The target is small ribosomal subunit protein bS6 from Chloroflexota.

Target sequence: MNINSYELALVISPELRAEEIDALISTFEDLLKEKKSKQIHIDKWGIKKLSYPIDNFIEAAYAFIIFESLPSDIINIKNWINNSESILRHLLIKLTHSELKHREDNLLNQTASN

Starting minibinder: NPLLEKFKKMSRKELEKYLKENKGNFSEEEAKAIMMVLRNKFRLSLKEVIKILRKQGVPTTYFIAAFLDLFPDEASEVFEIEDDDQ

Backbone model:
């Protein structure tokens, strides 16, 4: 059984303060530590204006978490998402090895200029 | 949008040929435009769009944020690639 790489993209209620967003992400990290899972990267965009309202909010916080997990542990991550009232929308996608490498290369090459 | 107009003119087969011929060499703006054509003209699901673009070396990170912004309700249907194609 192989460990896979995943990306979890989150749209988070703008009602959370920055420290509350960090706390939310920390509970996700704790969940990963309880499993044979590991967080690789977090990309926090902060508050972003939405093209369309989501739950009557015109803005929301975006965060992207890249992590490793066994496929059998994904149900626990889905449950965490569903139990987190401040997560407005999400997208959970398995990454290929090349997608992970490309994401890592972009972070090394573009973090200062973007 | 010239990229969007460029890809809107292609048939499904022409677009797939274009994708194969340019494998691994897509800009983020091209990826977003192709994603929109696959969604709007060819009516493919997000799962199908990911399968097609991924096969041709388009990183999902090029269009995930745009998808969440433009199609937020579909994204929140708990999408996972490893689910069956049912």
């Amino acid at each position: 059984m192989n460990i896979n790489s995943y990306e979890l993209a989150l749209v988070i209620s703008p009602e959370l303060r920055a420290e509350e967003i960090d706390a939310l992400i920390s509970t996700f990290e704790d969940l990963l530590k309880e499993k044979k899972s590991k967080q690789i990267h977090i990309d926090k965009w902060g508050i972003k204006k939405l093209s369309y309202p989501i739950d009557n909010f015109i803005e929301a916080a975006y965060a992207f978490i890249i992590f490793e997990s066994l496929p059998s542990d994904i149900i626990n991550i889905k449950n965490w998402i569903n139990n987190s009232e401040s997560i407005l929308r999400h997208l959970l996608i398995k990454l290929t090895h090349s997608e992970l490498k490309h994401r890592e290369d972009n972070l090394l090459n573009q973090t200062a200029s973007n | 949008n010239p990229l969007l107009e460029k890809f809107k003119k292609m048939s499904r087969k022409e677009l797939e040929k274009y994708l194969k011929e340019n494998k691994g060499n897509f800009s983020e703006e091209e990826a977003k435009a192709i994603m929109m054509v696959l969604r709007n003209k060819f009516r493919l699901s997000l799962k199908e769009v990911i399968k097609i673009l991924r096969k041709q070396g388009v990183p999902t990170t090029y269009f995930i944020a745009a998808f969440l912004d433009l199609f937020p309700d579909e994204a929140s249907e708990v999408f996972e690639i490893e689910d069956d194609d049912q």

All structures and binding effects here are model predictions, and experiments might show something different.

## Candidate 1

The edit is D69→E, in binder helix 5, where D69 hydrogen-bonds to both the backbone and side chain of target S51. The edit is predicted to be harmful. E69 still touches target S51 but makes neither hydrogen bond. The charge is unchanged, so the extra methylene probably carries the carboxylate out of position.

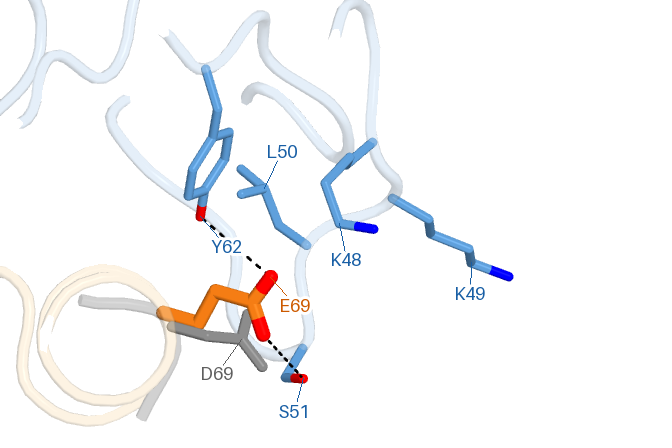
D69→E near target L50 and S51, with the old side chain gray, the new one orange and target residues blue. Each close-up shows one of several predicted models, with close polar atoms joined by dashes; the text follows the consensus of the predictions, so the two can differ.

## Candidate 2

The edits are A65→M/E82→I. Binder A65, in helix 5, sits against target W45 and F64, while loop residue E82 has no lasting contact. The pair is expected to hurt. M65 also reaches target Y62 and I82 grazes target K94, but binder D69 loses its packing against target S51. Methionine may be too bulky here, though neither edit is tested alone.

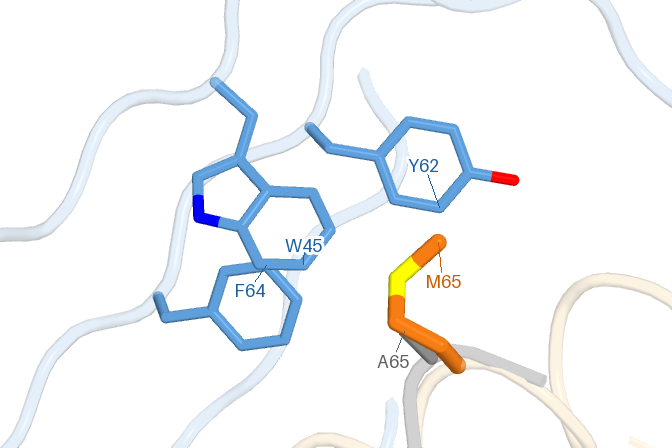
A65→M among target W45, Y62 and F64.

## Candidate 3

The edits are T60→S/A65→D/E82→F. In binder helix 5, T60 touches target E99 and A65 meets target W45 and F64; binder E82 has no steady partner. This candidate is far less likely to bind, by the model. It cannot be placed reliably, so its contacts are unknown. Burying aspartate against aromatic rings is one plausible cause.

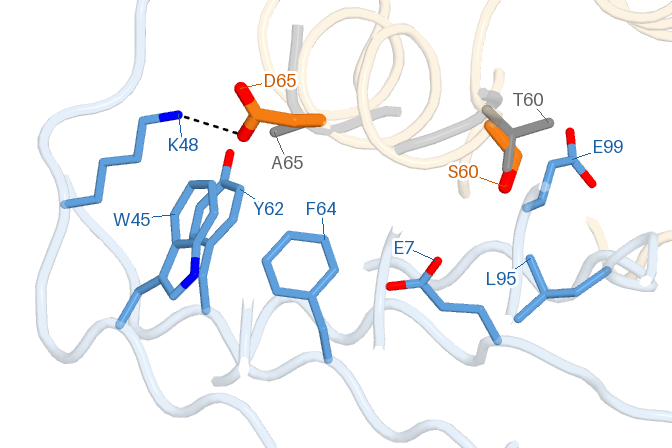
A65→D and T60→S with target W45, F64, L95 and E99.

## Candidate 4

The edit is T60→I, at the binder threonine resting on target E99. It is predicted to be helpful, and this candidate becomes the parent. I60 contacts target I93, L95 and E99, and its backbone hydrogen-bonds to that glutamate. Binder E28 gains a salt bridge to target K48, although binder I64 loses target L91 and I93. A larger nonpolar side chain probably suits this patch in the current pose.

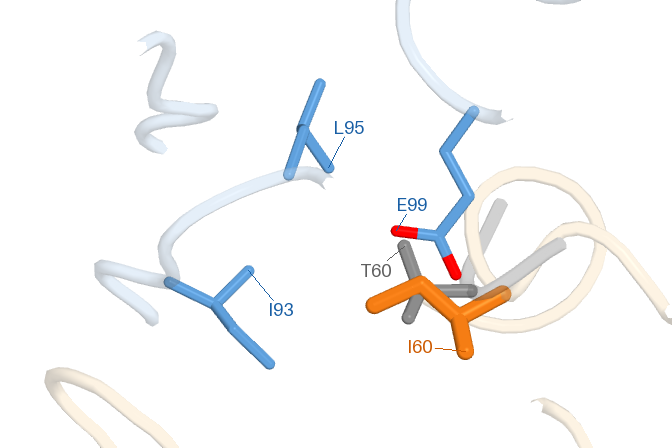
T60→I beside target I93, L95 and E99.

## Candidate 5

The edits are I50→W/P72→N. Binder I50, in helix 4, lies against target I93, and P72, in helix 6, against target R89. The candidate is predicted to bind more weakly. W50 leaves target I93 and only brushes target E99, while N72 keeps target R89 and adds a backbone hydrogen bond to it. Binder R54 and I60 each lose a hydrogen bond, suggesting that tryptophan disturbs its neighbours.

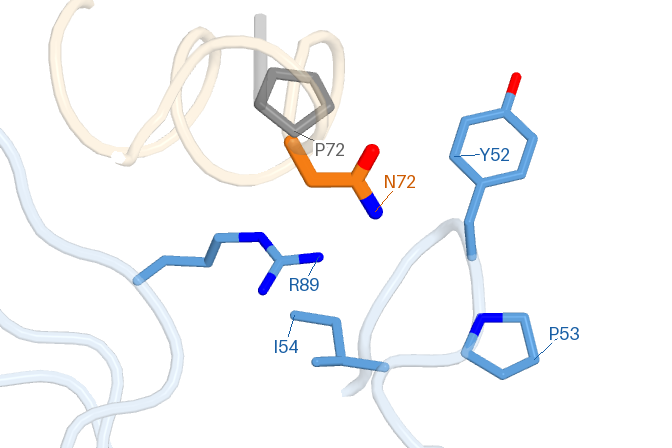
P72→N near target Y52, I54 and R89.

## Candidate 6

The edits are F67→V/P72→V/F79→M. Binder F67, in helix 5, touches target L91, P72 touches target R89, and loop residue F79 pairs its backbone with target K94. Together they are expected to hurt. V67 scarcely reaches target L91, V72 adds target I54, and M79 contacts target L91 while pairing with target L92 instead. Shortening binder F67 may cost more than the other edits return.

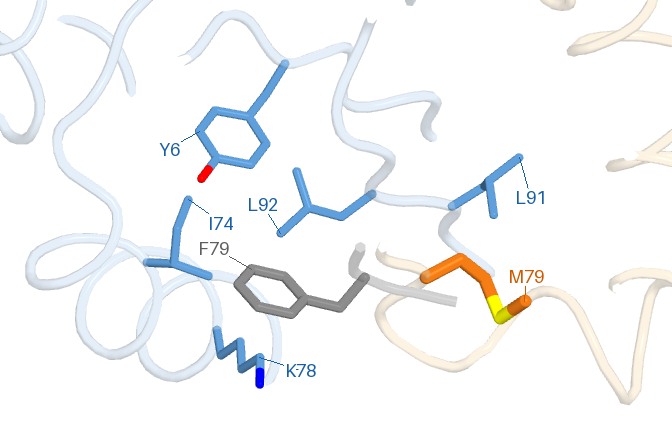
F79→M with target Y6, L91 and L92.

## Candidate 7

The edits are F67→R/S76→D/F79→E. Binder F67 rests on target L91, S76 in helix 6 skims target H90, and F79 pairs with the backbone of target K94. The set is predicted to be harmless but no improvement, so the parent stays. R67 keeps target L91, perhaps through its long aliphatic stem, and D76 settles against target H90. E79 pairs with the backbones of target L92 and K94, but contacts lost by binder I60 may offset these gains.

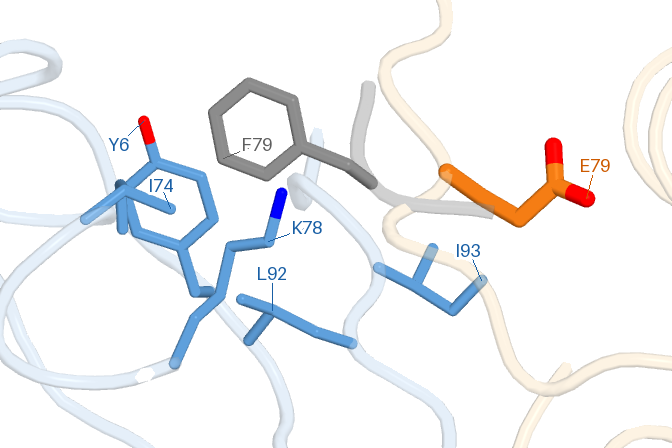
F79→E near target K78, L92 and I93.

## Candidate 8

The edits are I50→Y/A65→K. Binder I50 contacts target I93, and A65 faces target W45 and F64. The pair is predicted to be very harmful. Y50 still meets target I93, but K65 loses target F64, and the salt bridge from binder E28 to target K48 disappears. A long, charged side chain probably fits the aromatic patch poorly, though tyrosine may contribute.

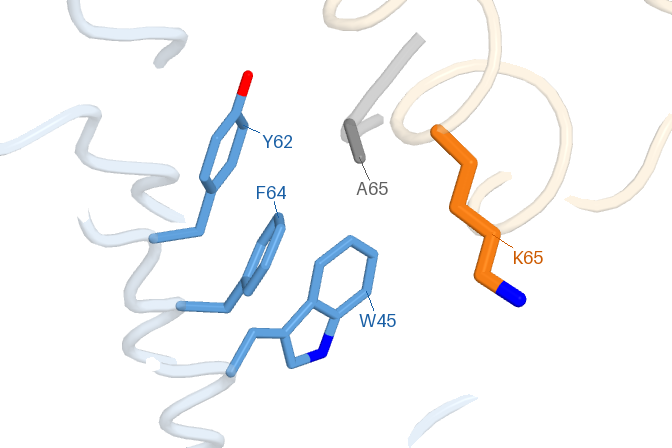
A65→K with target W45, Y62 and F64.

## Candidate 9

The edit is R54→F, in binder helix 4. R54 forms a salt bridge with target E99, hydrogen-bonds to the backbone of target K94 and touches target T96. The candidate is predicted to bind far more weakly. No trustworthy pose emerges. Phenylalanine can supply neither polar interaction, which likely explains the loss.

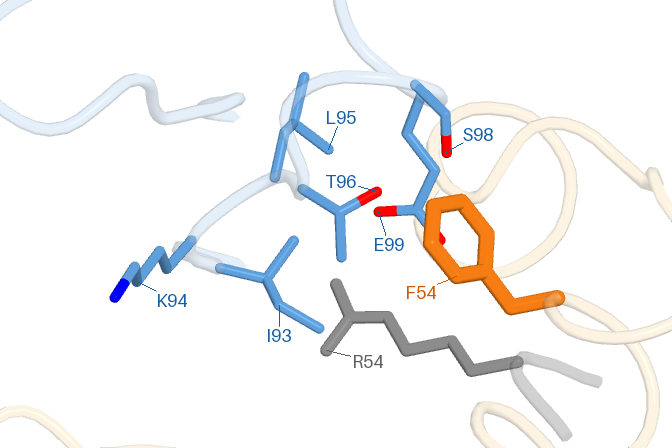
R54→F laid onto the parent's pose, with target K94, T96 and E99.

## Candidate 10

The edits are I60→A/A75→P/V78→I. Binder I60 covers target I93, L95 and E99; A75 in helix 6 and V78 in the following loop lie loosely by target L92. Predicted binding is about unchanged, and the parent stays. A60 makes only faint contacts, P75 has no steady ones, and I78 remains loose. The pose shifts, and binder T61 gains target E7, W45 and F64, which may compensate for losing isoleucine at 60.

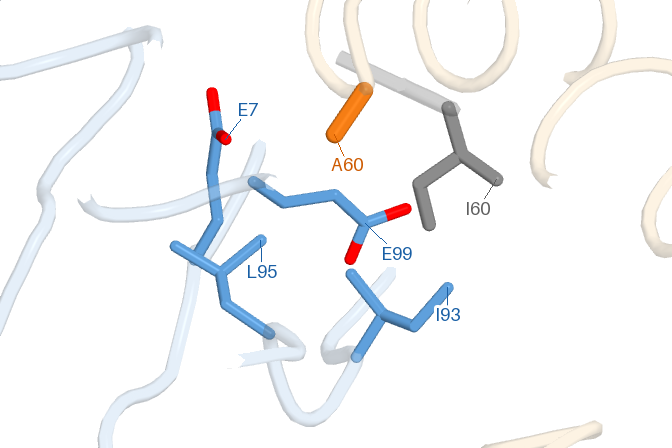
I60→A near target E7, I93, L95 and E99.

## Candidate 11

The edits are Y62→K/F79→E. Binder Y62, in helix 5, leans on target H102, and F79 pairs its backbone with target K94. This candidate is more likely to bind, by the model, and becomes the parent. K62 just reaches target W45, and E79 pairs with target L92. The pose shifts, with binder T61 hydrogen-bonding to target E7 and touching target F64. Those T61 contacts also appear in candidates 7 and 10 without a net benefit, so the contacts do not fully explain the gain.

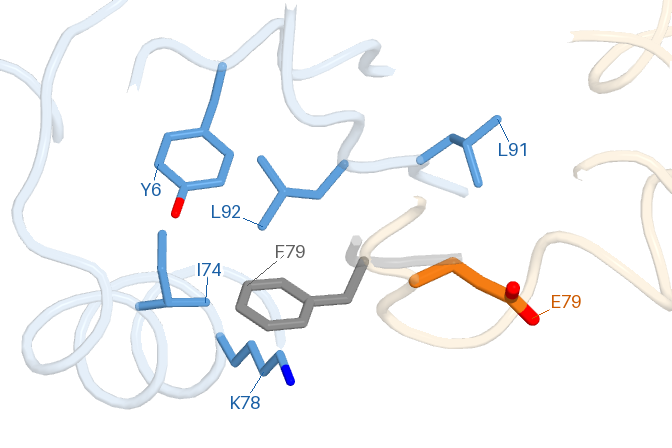
F79→E beside target Y6, K78 and L92.

## Candidate 12

The edit is V78→T, at a binder loop residue touching target K78 and H90. It is expected neither to help nor to hurt, and is not kept. T78 retains target K78 and trades target H90 for L92. Threonine has nearly the shape of valine, and the site seems to tolerate its hydroxyl.

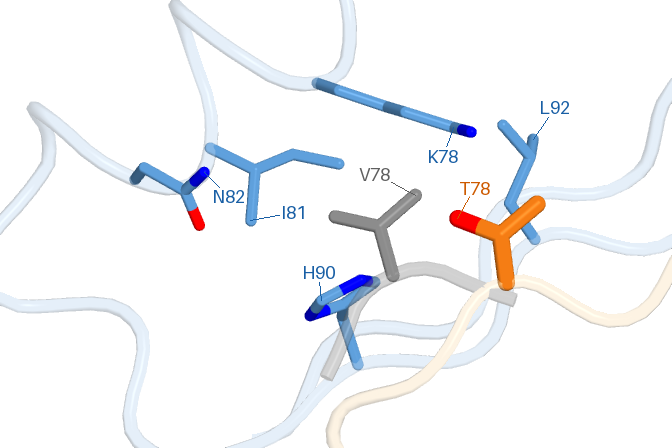
V78→T among target K78, H90 and L92.

## Candidate 13

The edit is P72→Q. Binder P72 now rests on target I54, with its backbone hydrogen-bonded to target R89. The candidate is less likely to bind, by the model. Q72 keeps target I54, but the hydrogen bond goes, as does the salt bridge from binder D73 to target R89. Proline's rigidity probably helps position this part of helix 6.

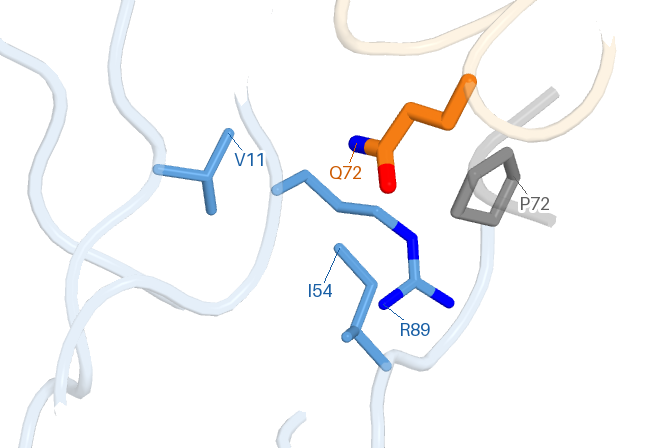
P72→Q with target V11, I54 and R89.

## Candidate 14

The edits are K62→F/D73→W/S76→W. Binder K62 grazes target W45, D73 forms a salt bridge with target R89, and S76 touches the same arginine. The set is predicted to be harmless, with no gain, so the parent stays. F62, W73 and W76 meet target W45, Y52 and L91, respectively. The added aromatic packing may merely balance the lost salt bridge.

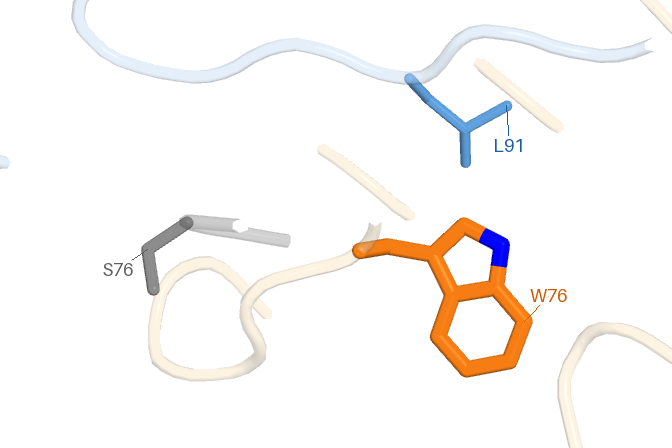
S76→W beside target L91, with the parent laid onto the new pose.

## Candidate 15

The edits are K32→Q/I64→F/I81→E. Binder K32, in helix 3, brushes target S51; I64, in helix 5, sits on target L91 and I93; and loop residue I81 pairs its backbone with target K94. The set is expected to hurt badly. Q32 remains marginal, E81 loses the backbone pairing, and F64 additionally reaches target E7, F64 and L95. The pose shifts, and binder L46 loses target L91. The ring may act as a wedge, or the loosened loop may be responsible.

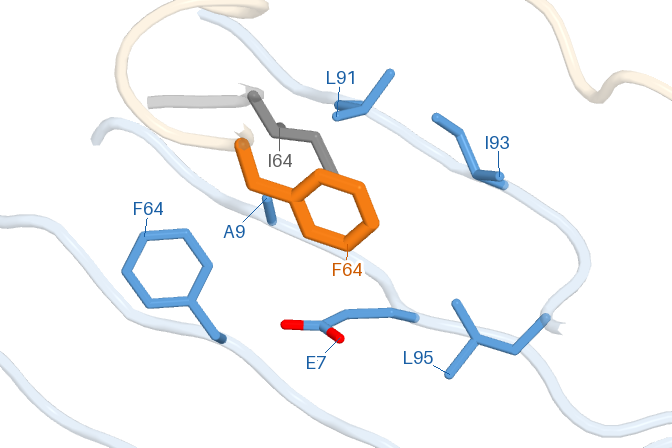
Binder I64→F among target E7, F64, L91 and I93.

## Candidate 16

The edits are S76→T/V78→I/E80→L. Binder S76 touches target R89, V78 touches target K78 and H90, and loop residue E80 only skims target Y6, I74 and L92. The candidate is predicted to bind more tightly and becomes the parent. T76 keeps target R89, I78 moves onto target L91, and L80 nestles against target Y6 and L92. Binder E79 gains a salt bridge to target K78. Leucine plausibly suits its nonpolar surroundings better than glutamate, but no edit is isolated.

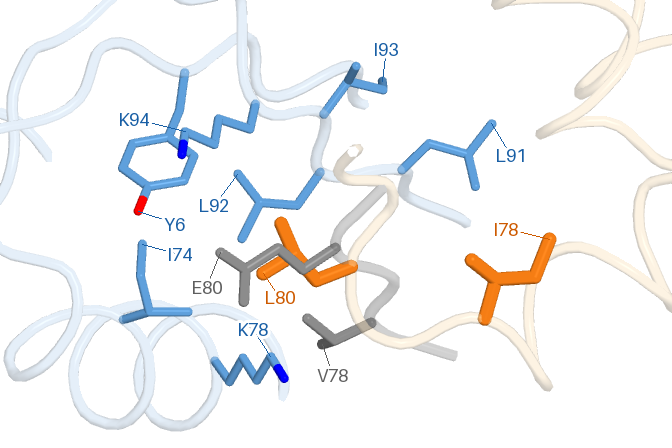
E80→L and V78→I with target Y6, K78, L91 and L92.

## What the predictions favor

Candidate 16 is the best design overall and is predicted to bind far more tightly than the start. It carries T60→I/Y62→K/S76→T/V78→I/F79→E/E80→L.

Final sequence: NPLLEKFKKMSRKELEKYLKENKGNFSEEEAKAIMMVLRNKFRLSLKEVIKILRKQGVPITKFIAAFLDLFPDEATEIELIEDDDQ

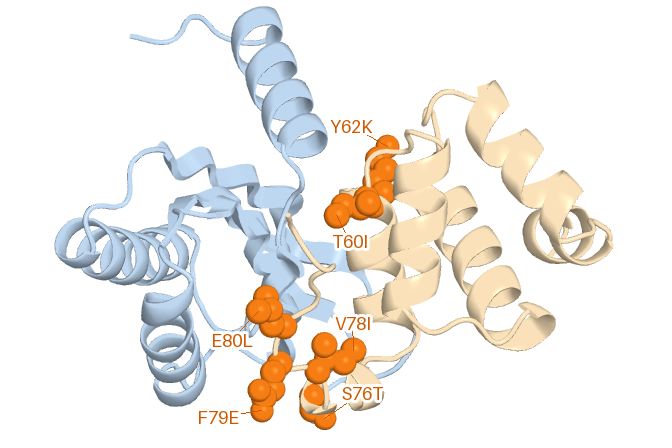
The final complex, with the target pale blue, the binder pale orange and side chains that differ from the start as orange spheres.

The predictions favor nonpolar cover over the target's strands. Binder L46, I64, F67, L68, A75 and I78 gather around target L91, and binder L80 meets target Y6 and L92. Binder I81 pairs its backbone with target L92 and K94. Isoleucine is favored over threonine at binder position 60, although it is not a steady contact in the final pose and alanine is tolerated alongside other edits.

Around this core, the model favors well-placed polar groups: binder R54 for target E99 and K94, and the short D69 for target S51. Proline is preferred at binder position 72, beside target I54 and R89. Binder positions 62, 73, 76, 78 and 79 appear more permissive.

The predictions argue against removing the arginine at binder position 54, lengthening the acid at 69 or replacing the proline at 72. Less certainly, because those edits come in combinations, they favor keeping binder A65 small and uncharged against the target's aromatic patch, retaining I81, and avoiding large rings at binder positions 50 and 64.